# A nanobody against an Alphabaculovirus 25K FP protein frameshift mutant

The target was a frameshift mutant of the 25K FP protein from Alphabaculovirus.

Target sequence: METDLINVPILKSLIKHEIDRSVNDNMSVIKGKIKKLENDKLNDTVEIYGIHDRKLYNKKIRNNYVRKICTLLDLDYRLVAETDFEKNHICVKLSNAVTAKEWQTRSREVRLKNYDLDIDYDGPVKIFVAATAEHKQLLKKNS

Starting nanobody, numbered sequentially: QVQLVESGGGLVQPGRSLRLSCAASGYTFPIPVMAWYRQAPGKQRELVASIGYFGKTRYADSVKGRFTISRDNGKNTVYLQMNSLKPEDTAVYYCNVGYGRYWGQGTQVTVSS

Computed backbone of the complex, before any changes:
């Protein structure tokens, strides 16, 4: 058929366009899945700010505060997998993202202060679900 | 909703004692800090004593050594043992939780001859 020979460049272009579209669609899906996995990895971690104690690098002291927080927020300390201290906050790894969101929600309801932890300082203690650096920047812009 | 019921106020002679109680109900979480405030006529409301869930206490300087705050976490109840009462302790005493969020109706303490 004569139109098939004339249309070979057009057909190659259409095939290339369809391949490129399929690759772009798959990359968009993969990028979306990667972003979700990165957020899910952090979603089971909470960050505790505002505890006025210079010894939070000490695991025993840090874990004692986390235990008191669990008591005050009616949370199960057994769901705490581990804790760590970053420069200005405690990181608490929990069993899952639902538990981490529960910590944040109860913190907002109870509005803990350092006095609640037997610390003579009239400042708040706040708990947030951990976020990527990109997400933290968006939260700052909208606060 | 959240209710605070004070009791134990009254008229007493100087040097005598009173014990105030405040029972909290309707609070869905453990109550972190419970406190007693007082207000004398013409004066601002002042902190008398506070107690944390884990037992840490604070006292106004004017009552240290005479007043003892305690709590029963199982009953959500705070107590104020007031010993060696003076006329200057005369005030309406208020129970407080939530750092000023919830207040009782107050109970009158009068110390006079």
């Amino acid at each position: 058929m004569e139109t098939d020979l004339i249309n070979v460049p057009i057909l190659k272009s259409l095939i290339k366009h369809e391949i490129d579209r399929s690759v772009n669609d798959n990359m968009s899906v993969i990028k979306g899945k990667i972003k979700k996995l990165e957020n899910d990895k952090l979603n089971d971690t909470v960050e505790i700010y505002g505890i006025h104690d210079r010894k939070l690098y000490n695991k025993k002291i840090r874990n004692n505060y986390v235990r008191k927080i669990c008591t005050l927020l009616d949370l199960d300390y057994r769901l705490v997998a581990e804790t760590d201290f970053e420069k200005n906050h405690i990181c608490v790894k929990l069993s899952n993202a639902v538990t981490a969101k529960e910590w944040q929600t109860r913190s907002r309801e109870v509005r803990l202060k350092n006095y609640d932890l037997d610390i003579d300082y009239d400042g708040p203690v706040k708990i947030f679900v951990a976020a990527t650096a990109e997400h933290k920047q968006l939260l700052k812009k909208n606060s | 909703q959240v209710q605070l019921v004070e009791s134990g106020g009254g008229l007493v002679q100087p040097g005598r004692s009173l014990r105030l109680s405040c029972a909290a109900s309707g609070y869905t979480f453990p109550i972190p800090v419970m406190a007693w405030y007082r207000q004398a006529p013409g004066k601002q409301r002042e902190l008398v004593a506070s107690i944390g869930y884990f037992g840490k206490t604070r006292y106004a300087d004017s009552v240290k050594g005479r007043f003892t705050i305690s709590r029963d976490n199982g009953k959500n109840t705070v107590y104020l043992q007031m010993n060696s009462l003076k006329p200057e302790d005369t005030a309406v005493y208020y129970c407080n939780v939530g750092y000023g969020r919830y207040w009782g109706q107050g109970t009158q303490v009068t110390v006079s001859s």

All structures and outcomes were computed from models of the complex, and none was measured.

## CDR1 and the target's Leu73, Val110 and Asp116

The effect of F29A was to reduce predicted engagement relative to the running best, at this point the starting design. The binder's Phe29 had rested against the target's Leu73, Arg106, Glu109 and Val110, whereas alanine only grazed Arg106. A methyl group was probably too small to cover this patch, and phenylalanine was kept.

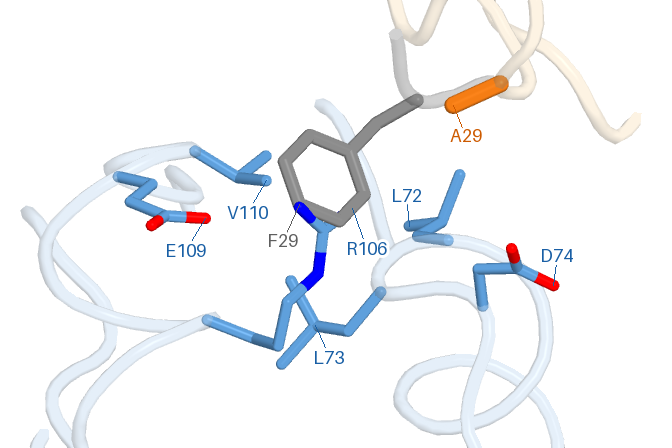
F29A is shown near the target's Leu73, Arg106, Glu109 and Val110, with the old side chain gray, the new one orange and target residues blue. Here and below, any dashes link polar atoms that lie close in one sampled model; the text goes by what most predictions agree on, which may be fewer bonds.

Against the running best, the P32A variant lost on predicted affinity. Alanine touched the target's Asp116 as proline had, but the binder's Phe29 lost contact with the target's Leu73. This indirect change suggested that the rigid proline helped to hold CDR1 in shape.

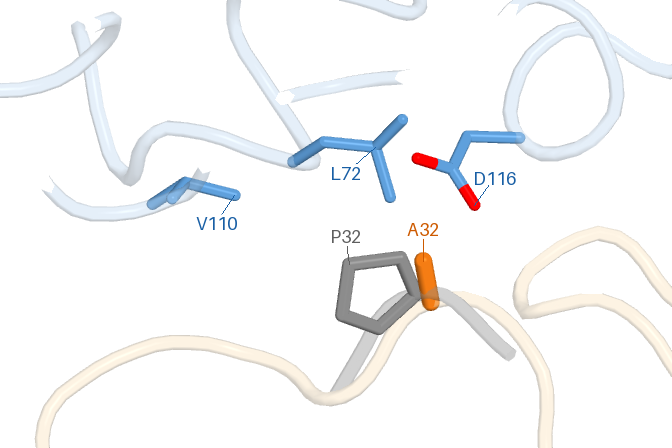
P32A is shown with the target's Leu72, Val110 and Asp116.

When binding was modelled for F29I, the result was a large loss relative to the running best. The variant could not be placed reliably on the target, so no new contacts could be read. Isoleucine fared poorly despite being hydrophobic, which implied that the patch around the target's Val110 suited the flat ring of phenylalanine.

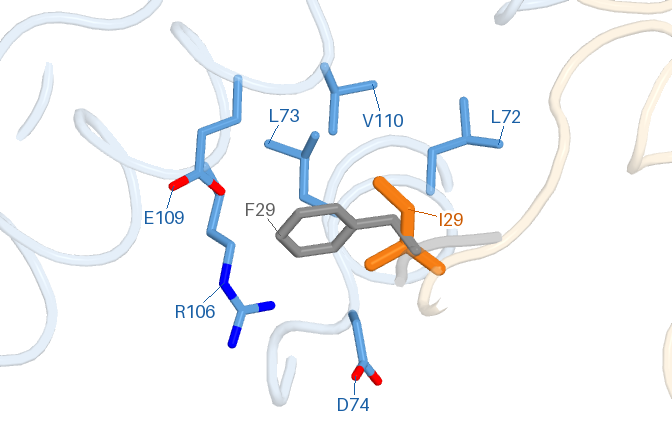
F29I is shown with the target's Leu73, Arg106, Glu109 and Val110.

Here V33T raised predicted binding, and the design became the running best. Valine had merely lain against the target's Asp116, while threonine, of nearly the same shape, formed a hydrogen bond to it. The binder's Pro32 also gained packing against the target's Val110 and Leu112, and the binder's Lys56 against Asp120. Giving the carboxylate a hydroxyl partner in place of a methyl group plausibly let the loop sit more closely.

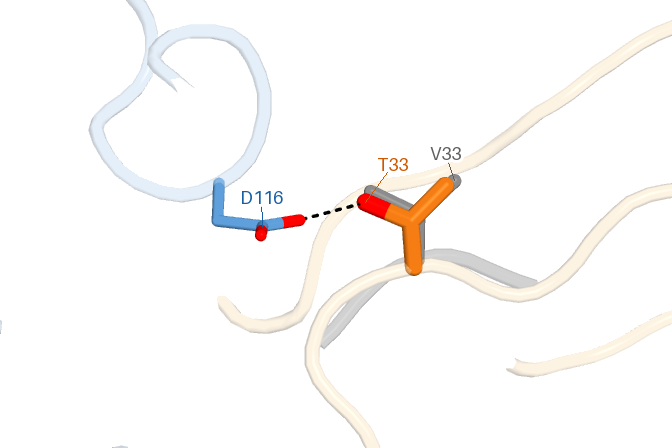
V33T is shown beside the target's Asp116.

## CDR2 and the target's Leu72, Tyr115 and Asp120

Introducing R58Y gave much looser predicted binding than the running best. The binder's Arg58 had packed against the target's Tyr115 and formed a salt bridge with Asp120. Tyrosine kept the packing and added a backbone hydrogen bond to Tyr115, but the salt bridge disappeared. Positive charge therefore seemed important at this acidic edge.

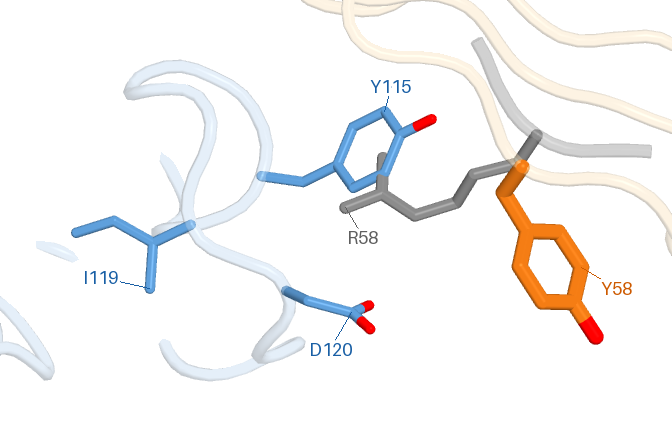
R58Y is shown with the target's Tyr115 and Asp120.

The effect of F54Y on predicted engagement was a large reduction relative to the running best. The binder's Phe54 had lain across the target's Lys68, Thr71 and Leu72. Tyrosine hydrogen-bonded to the backbone of Lys68 and lost Thr71, while the binder's Thr57 gained a backbone hydrogen bond to the target's Tyr115. The hydroxyl may have shifted the ring from its seat on the helix, at a cost the new bonds did not repay.

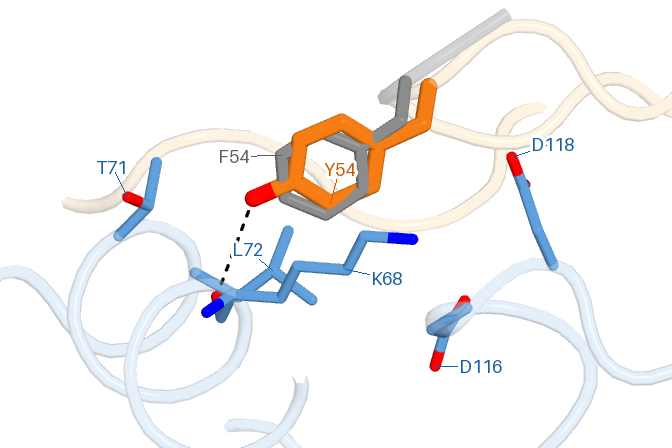
F54Y is shown with the target's Lys68, Thr71 and Leu72.

Against the running best, Y53K lost heavily on predicted affinity. The binder's Tyr53 had covered the target's Thr71 and Leu72, but the lysine variant yielded no dependable pose. A flexible, charged chain was presumably a poor substitute for a ring on this uncharged surface.

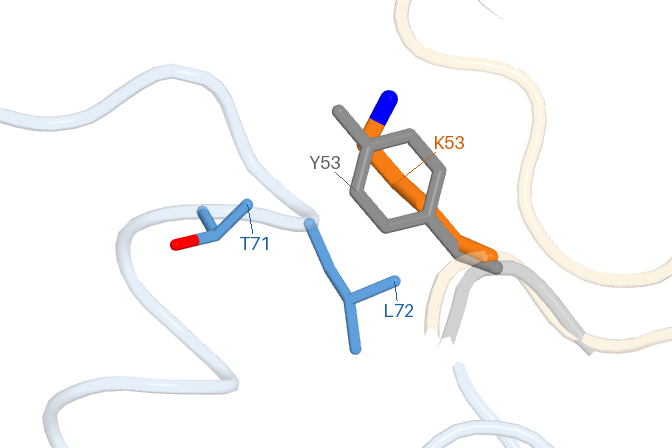
Y53K is shown with the target's Thr71 and Leu72.

## CDR3 and the target's Arg111, Lys113 and Asp116

For Y99R, the modelled result was a loss of binding relative to the running best. The binder's Tyr99 had packed against the target's Lys113 and Asp116 and hydrogen-bonded to the latter. Arginine retained Lys113 and formed a salt bridge with Asp116, although it no longer packed against it. The close approach of like charges between the binder's Arg101 and the target's Arg111 also disappeared. These changes did not clearly explain the loss, though a positive charge beside Lys113 may have been costly.

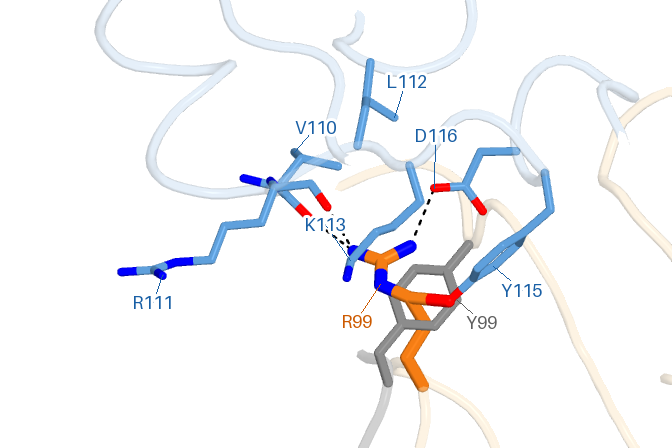
Y99R is shown with the target's Arg111, Lys113 and Asp116.

R101F sharply lowered predicted binding and left the complex without a reliable pose. The binder's Arg101 had lain against the target's Arg111, despite their shared charge, and donated a hydrogen bond to the backbone of Glu109. A phenyl ring cannot supply that bond, which may have mattered more than any relief of repulsion.

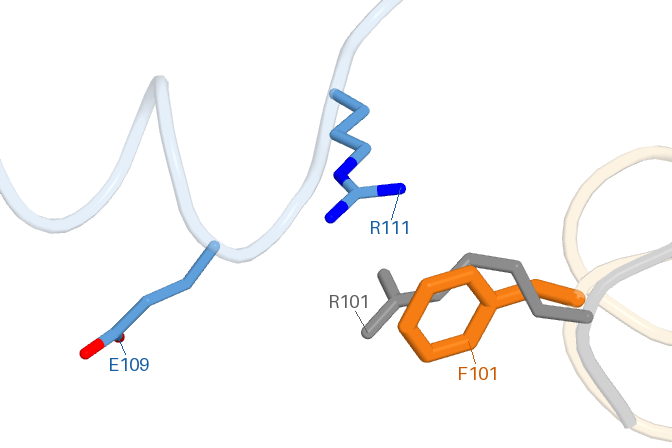
R101F, laid onto the earlier design's pose, is shown with the target's Glu109 and Arg111.

## CDR2 and CDR3 around the target's Tyr115

Introducing G52T gave much tighter predicted binding, and this design, which retained V33T, became the running best. Glycine had made no persistent contact with the target. Threonine packed against the target's Tyr115 and hydrogen-bonded to Asp118, and the binder's Pro32 gained contact with the target's Leu72. The small side chain apparently filled unused space, offering a nonpolar surface to the ring and a hydroxyl to the carboxylate.

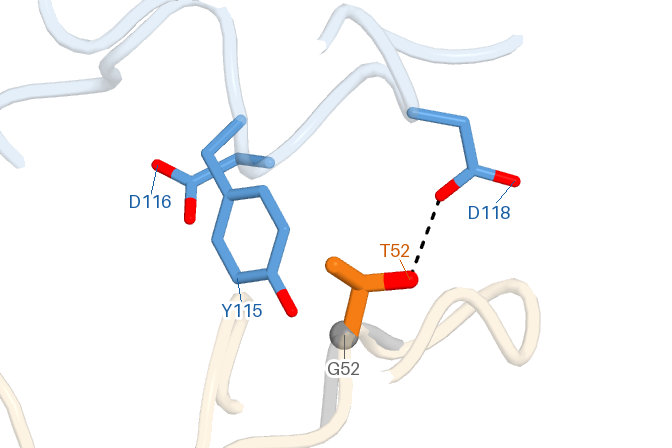
G52T is shown with the target's Tyr115, Asp116 and Asp118.

The effect of Y99R, now made alongside both threonines, was again reduced predicted engagement relative to the running best. As before, arginine touched the target's Lys113 and exchanged tyrosine's packing and hydrogen bond at Asp116 for a salt bridge. This time the binder's Arg58 also lost a backbone hydrogen bond to the target's Tyr115. The repeated loss suggested that arginine itself was ill suited to the position.

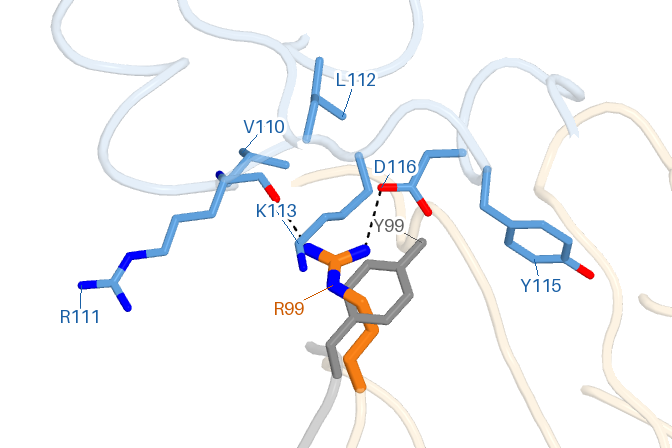
Y99R is shown in the G52T background with the target's Lys113, Tyr115 and Asp116.

Against the running best, Y99N roughly tied on predicted affinity and was not carried forward. Asparagine preserved the contact with the target's Lys113 and the hydrogen bond to Asp116, trading packing on Asp116 for a bond to the backbone of Arg111. Elsewhere, the binder's Phe54 reached the target's Asp118, and the binder's Lys56 left Tyr115. Together with the arginine results, this implied that position 99 was suited by a neutral hydrogen-bond donor, aromatic or not.

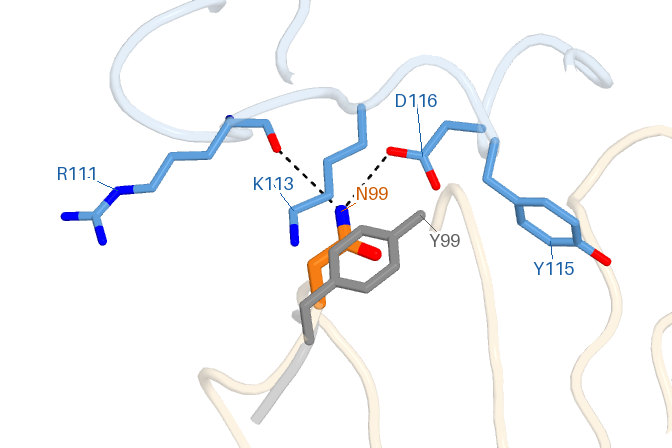
Y99N is shown with the target's Arg111, Lys113 and Asp116.

## CDR1 and CDR2 between the target's Leu72 and Tyr115

Modelled binding of the P32W variant showed a large loss relative to the running best. The binder's Pro32 had nestled among the target's Leu72, Val110, Leu112 and Asp116. Tryptophan retained only Val110, adding a hydrogen bond to its backbone, and the binder's Ile31 replaced Pro30 against the target's Leu72. As alanine had also fared worse, the site appeared to favor proline's compact, rigid ring.

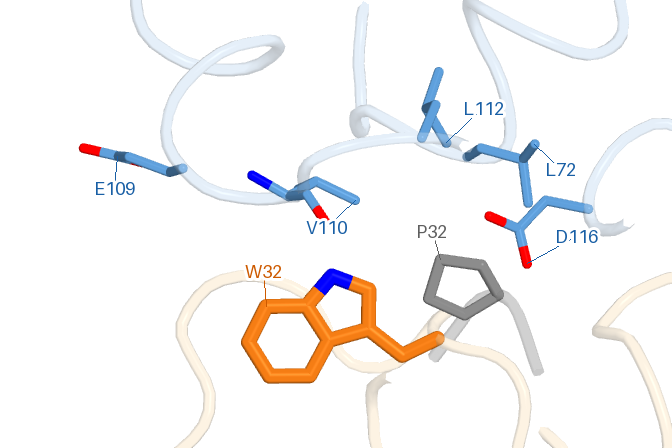
P32W is shown with the target's Leu72, Val110, Leu112 and Asp116.

Here F54S greatly lowered predicted binding. Serine hydrogen-bonded to the target's Asp118 but gave up the packing on Lys68, Thr71 and Leu72. The binder's Phe29 and Pro30 also lost the target's Glu109 and Leu72, respectively. As with tyrosine, a new hydrogen bond seemed unable to compensate for disturbed packing on the helix.

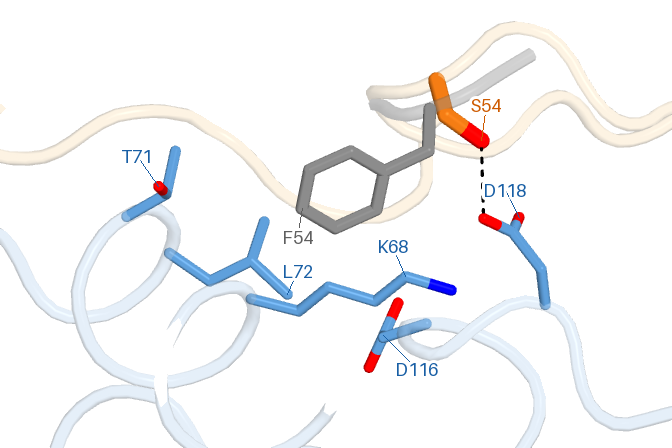
F54S is shown with the target's Lys68, Thr71, Leu72 and Asp118.

With I51T, predicted binding stayed about level with the running best, and the edit was not kept. Both side chains only brushed the target's Tyr115, although the binder's Ser50 gained a backbone hydrogen bond to it. Position 51 probably contributed little directly.

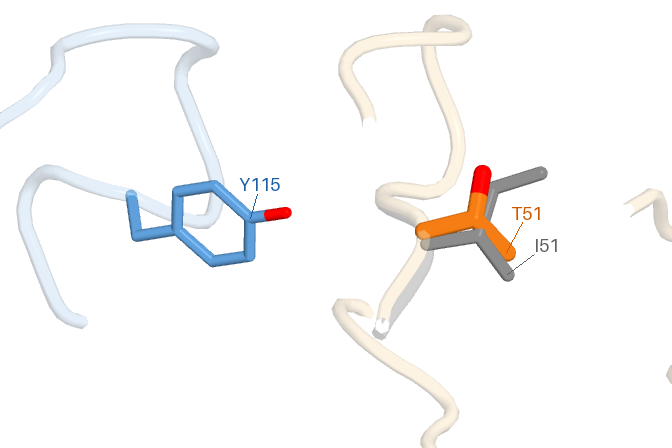
I51T is shown beside the target's Tyr115.

The effect of Y53H was predicted engagement comparable to the running best, which remained unchanged. Histidine kept tyrosine's contact with the target's Leu72 but lost Thr71, while the binder's Phe54 gained the target's Asp118. Set against the lysine result, this suggested that a flat ring on Leu72 was sufficient.

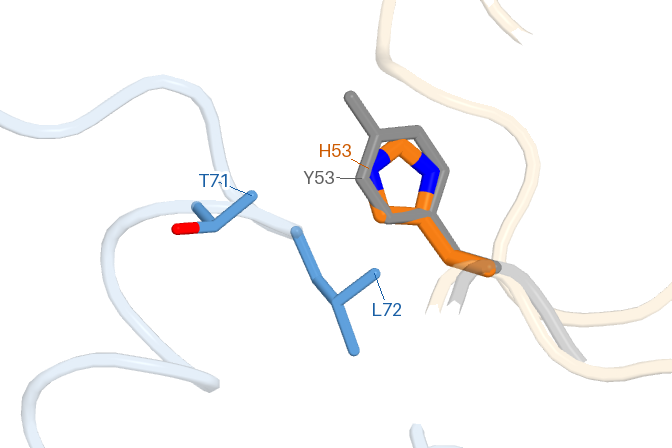
Y53H is shown with the target's Thr71 and Leu72.

## The interface as a whole

The best design overall carried V33T and G52T. It was predicted to bind far better than the starting nanobody, with a confidently modelled interface.

Final sequence: QVQLVESGGGLVQPGRSLRLSCAASGYTFPIPTMAWYRQAPGKQRELVASITYFGKTRYADSVKGRFTISRDNGKNTVYLQMNSLKPEDTAVYYCNVGYGRYWGQGTQVTVSS

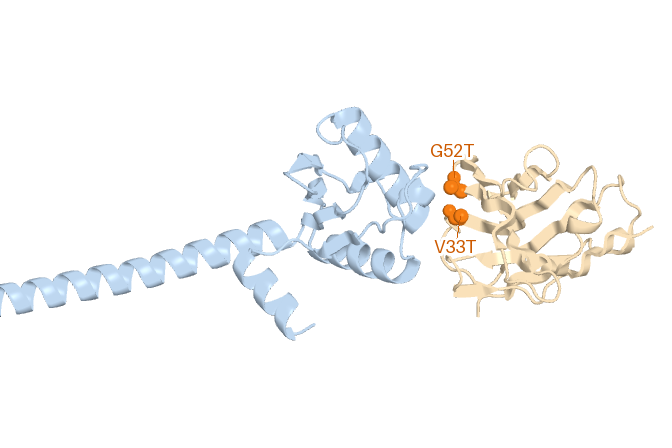
The final complex is shown with the target pale blue, the binder pale orange and the V33T and G52T side chains as orange spheres.

On the target's helical surfaces, the predictions favored well-fitted rings. These were the binder's Phe29 against Arg106, Glu109 and Val110, its Pro32 among Leu72, Val110, Leu112 and Asp116, and its Phe54 across Lys68, Thr71 and Leu72. Either tyrosine or histidine served at binder position 53.

Along the target's acidic stretch, the predictions favored small hydroxyl-bearing side chains, with the binder's Thr33 bonding to Asp116, its Thr52 to Asp118, and both packing on Tyr115. They also favored the binder's Arg58 opposite Asp120 and Asp122, a neutral donor at position 99 for Asp116, and Arg101 for the backbone of Glu109.

The predictions argued against shrinking or enlarging Pro32, replacing Phe29 with an aliphatic residue, putting a hydroxyl at position 54, placing positive charge at positions 53 or 99, and exchanging Arg58 or Arg101 for an aromatic residue. New hydrogen bonds were favored where they preserved the existing packing and salt bridges.